# Mutational analysis of a minibinder against Coccomyxa Med31

The target was Mediator of RNA polymerase II transcription subunit 31 (Med31) from Coccomyxa.

Target sequence: MAALPDERRRFELELEFINSLANPQYVQWIAQTYGNDTSFLEYLQYLLYWKQPQFAKYIIYPHSLHFLGLLQSPEFRTAVALAPVRELIENQQFFMWQHFRKDRELSHEGSNASADQR

Starting binder sequence: SEKEEALEEAAEELEEILEEMSPERIRELEEAVKEKDSEEAIQEFQNLVIFFLFYVIAAGVALEKGDVEGAEEAIEYLEELQEEIEEVASS

Modelled complex:
Amino acid sequence: MAALPDERRRFELELEFINSLANPQYVQWIAQTYGNDTSFLEYLQYLLYWKQPQFAKYIIYPHSLHFLGLLQSPEFRTAVALAPVRELIENQQFFMWQHFRKDRELSHEGSNASADQR
Amino acid sequence: SEKEEALEEAAEELEEILEEMSPERIRELEEAVKEKDSEEAIQEFQNLVIFFLFYVIAAGVALEKGDVEGAEEAIEYLEELQEEIEEVASS
């Protein structure tokens, strides 16, 4: 009897957290704040069971599960933590994609500095 | 090699997507969304465009690592997001 309410509470808390990954600013905040927190990263890995069909059907926003998967990658977390999300929102201009692509091409040809900027 | 060819094809697909979703195109779509005078539509549009940026990052990371499957998967998501972004602006 008591175990059912505790399991329902955990299910609801996990579901609420996963649905919050449909907010890209929250995804970036997680990468910036917890990107190297081993306990938190183990929790994210634990939540991958929600990708199974019997759990995935409760996810309202499909991007939530996609980002849960992407957050497993240290390279993705590092790059997302540095992404110009606030500048994009504030300027309402997305020329930063052109800048992001151009910097990647220049890094291939001339310099390691961009790859190591953190 | 087959891996090098697959990585080059993925990089070309990514470049094509980025040329279609240029800053000028995004600005045009944003203005169309603003004409709807709906904060919900504007917020949805902004979220989708930021997700698009995150999948560009994912594709870039995969290409740098030589991860063909990861790059191809990220590109599929970019194509879906491109359609969603244009749909929000047109509806």

All structures and binding outcomes here were computed, and none was measured in an assay.

## Y55L, E64W and E84D

When Y55L, E64W and E84D were applied to the starting binder, predicted binding fell sharply. The variant could not be placed reliably on the target. Only Y55, in binder helix 3, had made steady contacts, resting against target H63 and H66. Losing its ring was a plausible cause, although the other mutations could not be excluded.

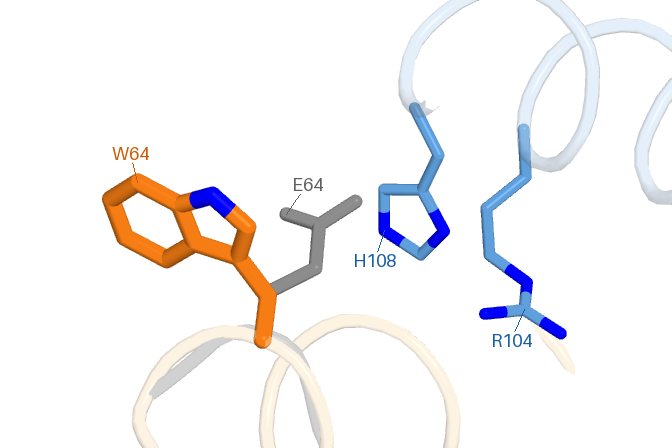
E64W near target R104 and H108, overlaid on the earlier pose, with the old side chain gray, the new one orange and target residues blue. Dashes in these pictures mark polar contacts in a single prediction; the text goes by what most predictions agree on, which may be fewer bonds.

## F54W and A74N

F54W with A74N was a predicted improvement on the starting design. In helix 3, F54 had sat among target P24, V27, F67, V80 and V85. The larger tryptophan also reached target Q28 and A83 and hydrogen-bonded to the P24 backbone, which phenylalanine's ring cannot do. In helix 4, N74 formed a hydrogen bond to target H66, while binder Y77 lost its own as the pose adjusted. Either mutation may have helped, and the variant became the current lead.

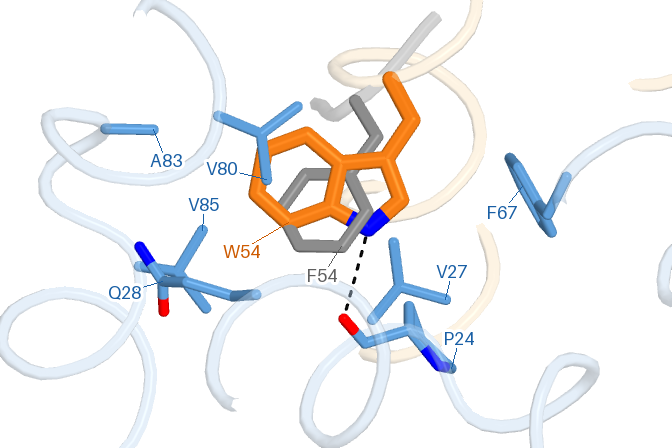
F54W among target P24, V27, Q28, F67, V80, A83 and V85.

## E31I, F51L and V61A

E31I, F51L and V61A were computed to destabilize the complex severely. No dependable binding mode remained. Binder F51 had touched target A22, P24 and F67, and binder V61 had touched target E75, whereas E31 had no steady partner. Trimming the helix 3 side chains may have loosened the fit, but their effects were not separated.

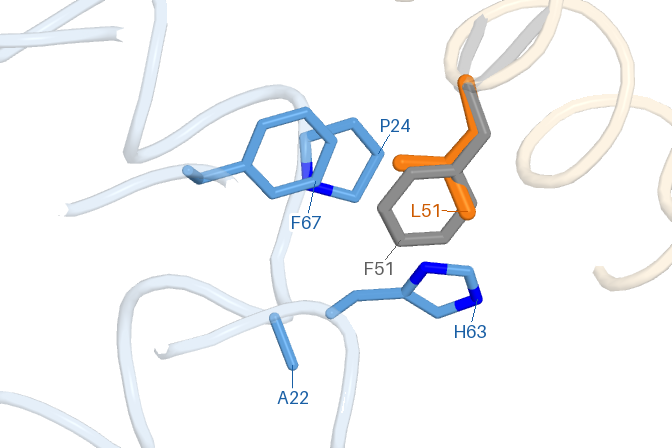
F51L overlaid on the earlier pose, near target A22, P24, H63 and F67.

## I26M, Y55N and Y77H

The I26M, Y55N and Y77H variant was predicted to be far less able to bind. Its position on the target was uncertain. In the current lead, I26 met target F94, both tyrosines lay against target H63 and H66, and Y55 also touched target F67 and hydrogen-bonded to H63. Both replacements of Y55 thus accompanied heavy losses, suggesting a need for its ring and hydroxyl, though neither was tested alone.

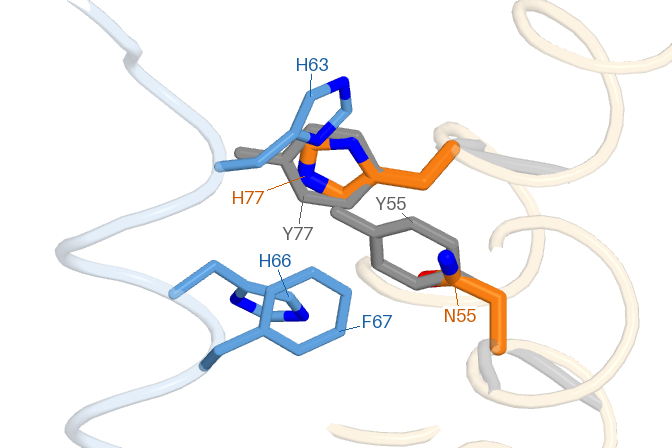
Y55N and Y77H overlaid on the earlier pose, beside target H63, H66 and F67.

## E12D, E15D and V56I

After E12D, E15D and V56I, the modelled affinity was higher. None of these positions had a steady contact in the current lead. In a shifted pose, both helix 1 aspartates formed salt bridges with target R101, and D15 hydrogen-bonded to target W97. Binder I56 reached target F94. Charge pairing and added nonpolar contact could each have contributed, and all three mutations were carried forward.

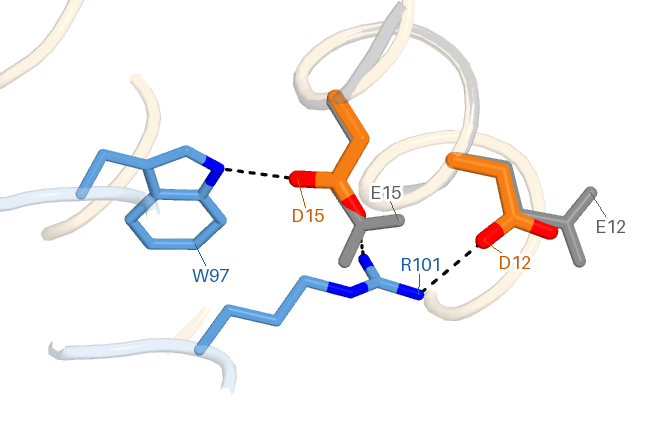
E15D and E12D with target W97 and R101, the old binder overlaid on the new pose.

## A58E and V61I

Predicted affinity after A58E and V61I stood far below that of the current lead. The complex had no well-defined arrangement. Binder A58 had nestled against target L70 and F76, and binder V61 against target E75. Glutamate probably forced both bulk and charge into a nonpolar site suited to a methyl group.

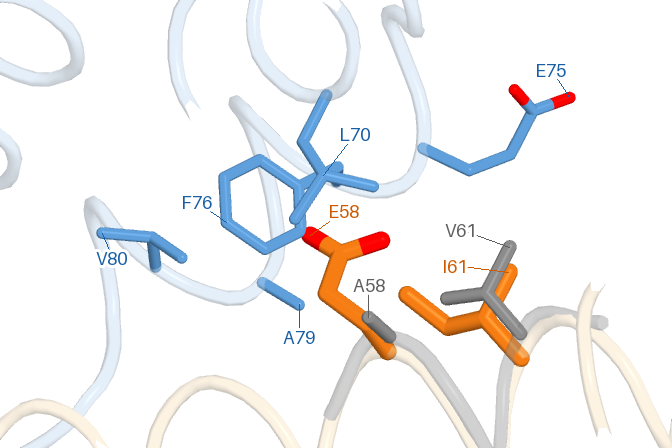
A58E and V61I overlaid on the earlier pose, with target L70, E75, F76, A79 and V80.

## L14F, R27L and L81E

With L14F, R27L and L81E applied, binding was predicted to drop steeply. No reliable pose emerged. Binder L14 had contacted target W97, while R27 only grazed target E90 and N91, and L81 only grazed target H63. These modest contacts did not explain so large a loss.

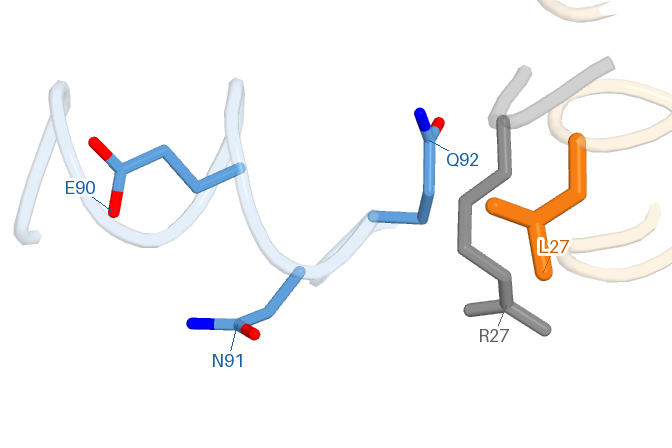
R27L near target E90, N91 and Q92.

## E30L and Y77W

E30L with Y77W registered as a computed improvement on the current lead. In helix 2, L30 met target Q92, where glutamate had made no steady contact. In helix 4, Y77 had touched only target H66, but the broader tryptophan ring covered P62, H63 and H66. The binder moved, giving up the D12 salt bridge to target R101 and the D15 hydrogen bond to target W97. The added packing apparently outweighed these losses, and both mutations were kept.

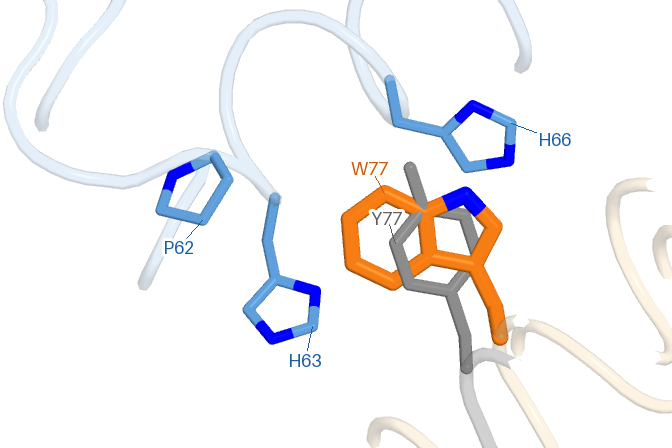
Y77W against target P62, H63 and H66.

## Q46E, I50T and F51A

Q46E, I50T and F51A destabilized the modelled complex. All three lay in helix 3. Binder Q46 had rested on target I89, whereas E46 merely brushed target Q25. Binder I50 had spanned target P24, Q25, V85 and I89, but threonine retained only P24 and V85. A51 kept target P24 and gave up A22, H63 and F67. Reduced cover of this largely nonpolar surface was a likely cause, though no single mutation could be blamed.

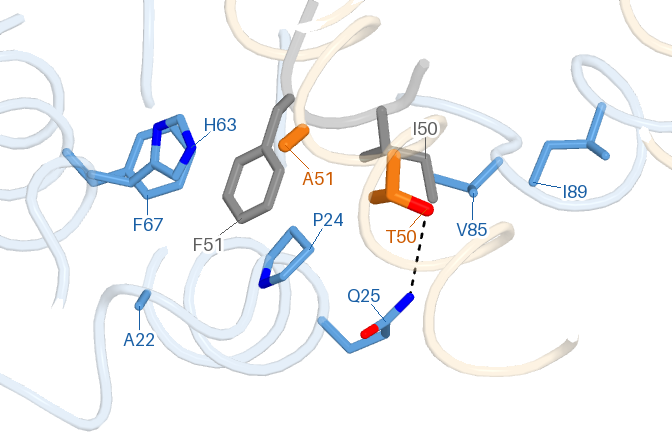
I50T and F51A with target A22, P24, Q25, H63, F67, V85 and I89.

## I42L and I50T

The I42L and I50T variant was expected to be much less able to bind. Binder position 42 had no steady target contact before or after. T50 touched target P24 and L88 in an altered pose but lost Q25, V85 and I89. The smaller, polar threonine again seemed a poor match for this patch, although the contacts did not explain why this loss exceeded the previous one.

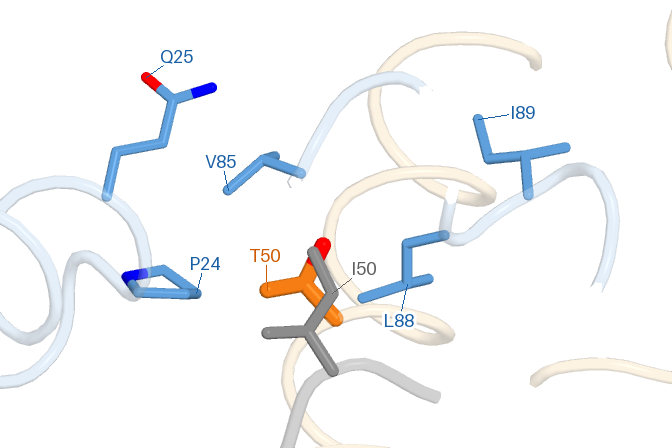
I50T near target P24, Q25, V85, L88 and I89.

## I50T, F51A and L53G

After I50T, F51A and L53G, the predicted affinity was lower. T50 again held only target P24 and V85, and A51 only P24. Glycine removed the contact between binder L53 and target W97 and may also have weakened helix 3. Every variant carrying I50T had lost ground, which pointed to a preference for isoleucine without isolating it.

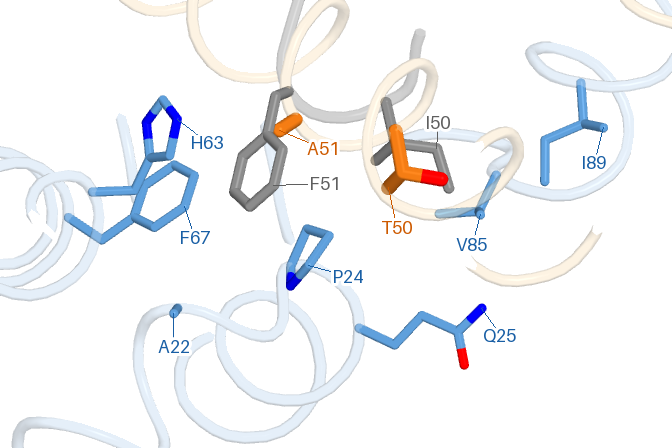
I50T and F51A beside target A22, P24, Q25, H63, F67, V85 and I89.

## R27K, F51A and V61I

Computed affinity after R27K, F51A and V61I stood above that of the current lead. Binder I61 kept target E75 and extended to the nonpolar ring of F76. K27 lost the arginine's contact with target F94, and A51 again touched only target P24. Elsewhere, binder D15 formed a salt bridge with target R101, and binder N47 hydrogen-bonded to target Q25.

All three mutations were carried forward, with no way to assign the credit. The result showed that the F51 ring was dispensable here, and suggested that the earlier losses involving F51A or V61I owed more to the accompanying mutations.

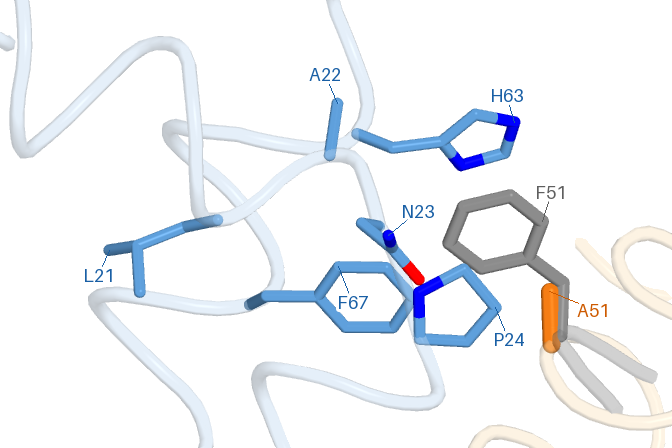
F51A with target L21, A22, N23, P24, H63 and F67.

## F52M and I57A

When F52M and I57A were applied, predicted binding went down markedly. Binder F52 had lain against target W97, and binder I57 against target F76, A79 and F100. Neither replacement kept a steady contact, and binder L14 and L18 slipped away from target R101. Methionine lacks a flat ring and alanine has little reach, so both probably left aromatic target surface poorly covered.

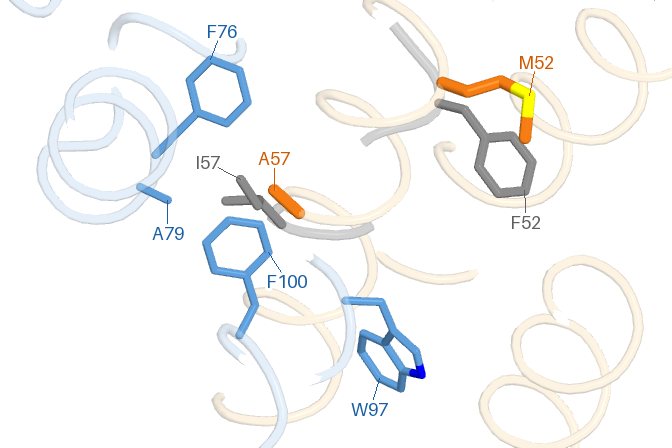
I57A and F52M near target F76, A79, W97 and F100.

## E4D, A51V and A58Q

E4D, A51V and A58Q together marked a large predicted regression from the current lead. The binder found no convincing placement. E4 had no steady partner, A51 had touched target P24, and A58 had adjoined target L70 and F76. Since glutamine is neutral, charge alone seemed unlikely to account for the trouble at position 58, though A51V may also have contributed.

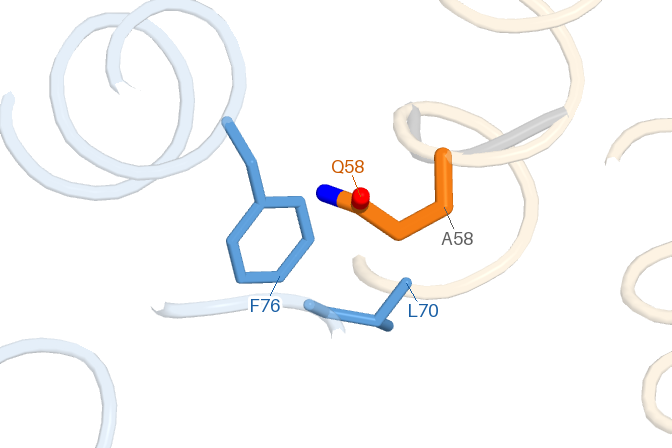
A58Q overlaid on the earlier pose, next to target L70 and F76.

## I61L and N74F

I61L and N74F were computed to destabilize the complex. Binder L61 touched target E75 and F76, just as isoleucine had. F74 exchanged the asparagine's hydrogen bond to target H66 for contact with target L70. That lost bond was the more evident explanation, although leucine's different branching could also have mattered.

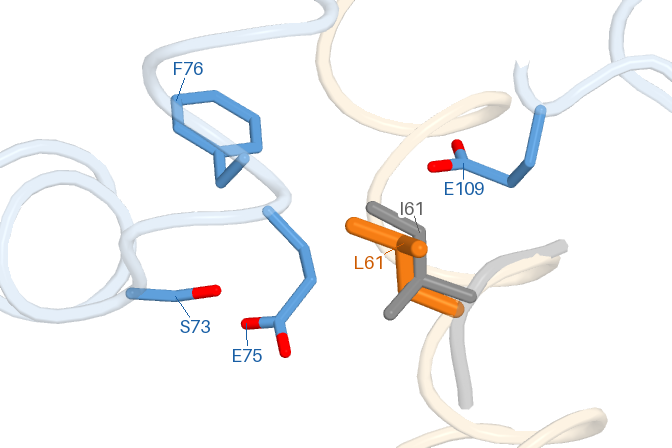
I61L near target S73, E75, F76 and E109.

## K34E and V49I

The K34E and V49I variant was predicted to be about as able to bind as the current lead. Binder I49 retained target F94 and W97 and added L88, while E34 lost the lysine's faint contact with target Q92. Binder I57 also parted from target F100. These small changes may have offset each other, and neither mutation was kept.

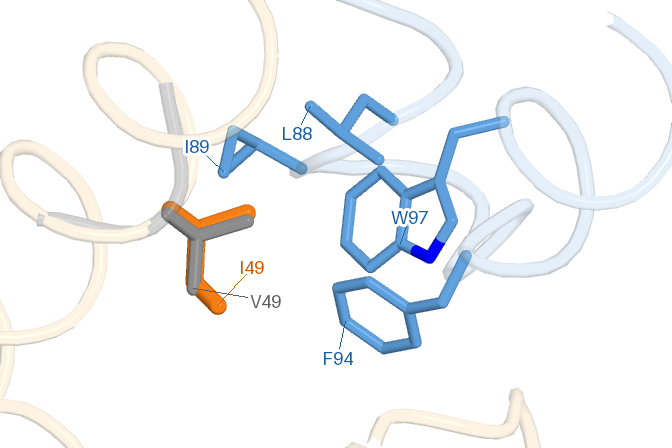
V49I among target L88, I89, F94 and W97.

## F52T and A58L

After F52T and A58L, the modelled affinity was far lower. No trustworthy pose was obtained. Threonine removed the binder ring that had met target W97, and leucine added bulk where alanine had fitted against target L70 and F76. Charged, polar and nonpolar replacements of A58 had all accompanied a lost pose, suggesting a size limit, although each came with other mutations.

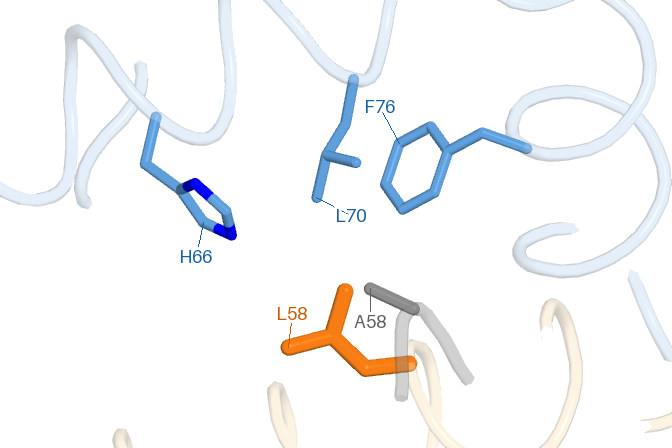
A58L overlaid on the earlier pose, with target H66, L70 and F76.

## L63I and E64F

Predicted affinity after L63I and E64F stood below that of the current lead. Binder I63 gained a contact with target W97. F64 still touched target R104 but lacked glutamate's complementary charge. As the pose changed, binder L14 and L18 left target R101, although D12 formed a salt bridge with it. Both aromatic replacements of E64 had appeared in losing variants, consistent with a preference for an acid there.

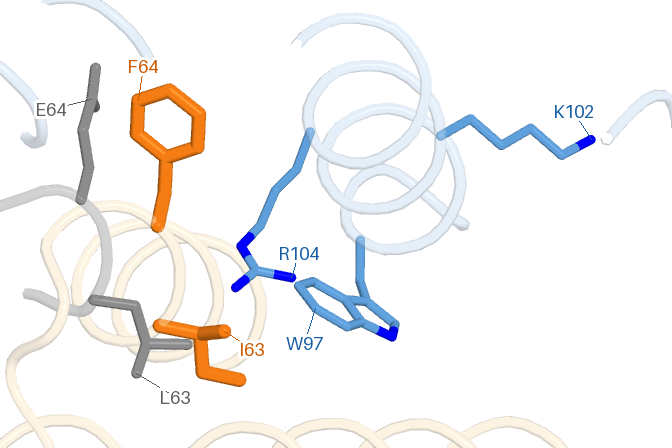
E64F and L63I near target W97, K102 and R104.

## Final design

The best design was the lead established by R27K, F51A and V61I, which also carried E12D, E15D, E30L, F54W, V56I, A74N and Y77W. It was predicted to bind far better than the starting design, with a confidently modelled interface.

Final binder sequence: SEKEEALEEAADELDEILEEMSPERIKELLEAVKEKDSEEAIQEFQNLVIAFLWYIIAAGIALEKGDVEGAEENIEWLEELQEEIEEVASS

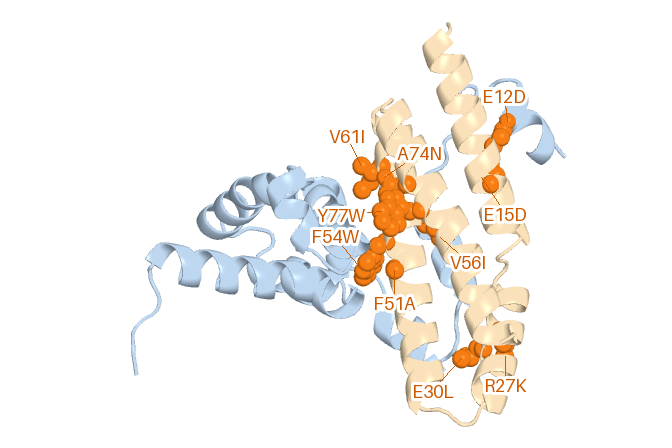
The final complex, with the target pale blue, the binder pale orange and side chains that differ from the start as orange spheres.

## What the predictions favored

Because mutations were tested in groups, these preferences were inferred. The predictions favored a largely nonpolar helix 3 as the core of the interface. Binder W54 filled the site around target P24, F67 and V80 and hydrogen-bonded to the P24 backbone. Isoleucines suited binder position 50, against target V85 and I89, and positions 57 and 61, against target F76. Binder F52 supplied a ring for target W97, while alanine sufficed at 51 and appeared necessary at 58.

Around target H63 and H66, the predictions favored aromatic rings and hydrogen-bonding groups, provided by binder Y55, N74 and W77. At the edges, they favored complementary charges, with binder D15 at target R101, binder E64 near target R104 and binder K65 at target E75.

The changes to avoid, on these predictions, were enlarging binder A58, shrinking I50 or I57, removing the rings of F52 or Y55, and replacing E64 or N74 with aromatic residues.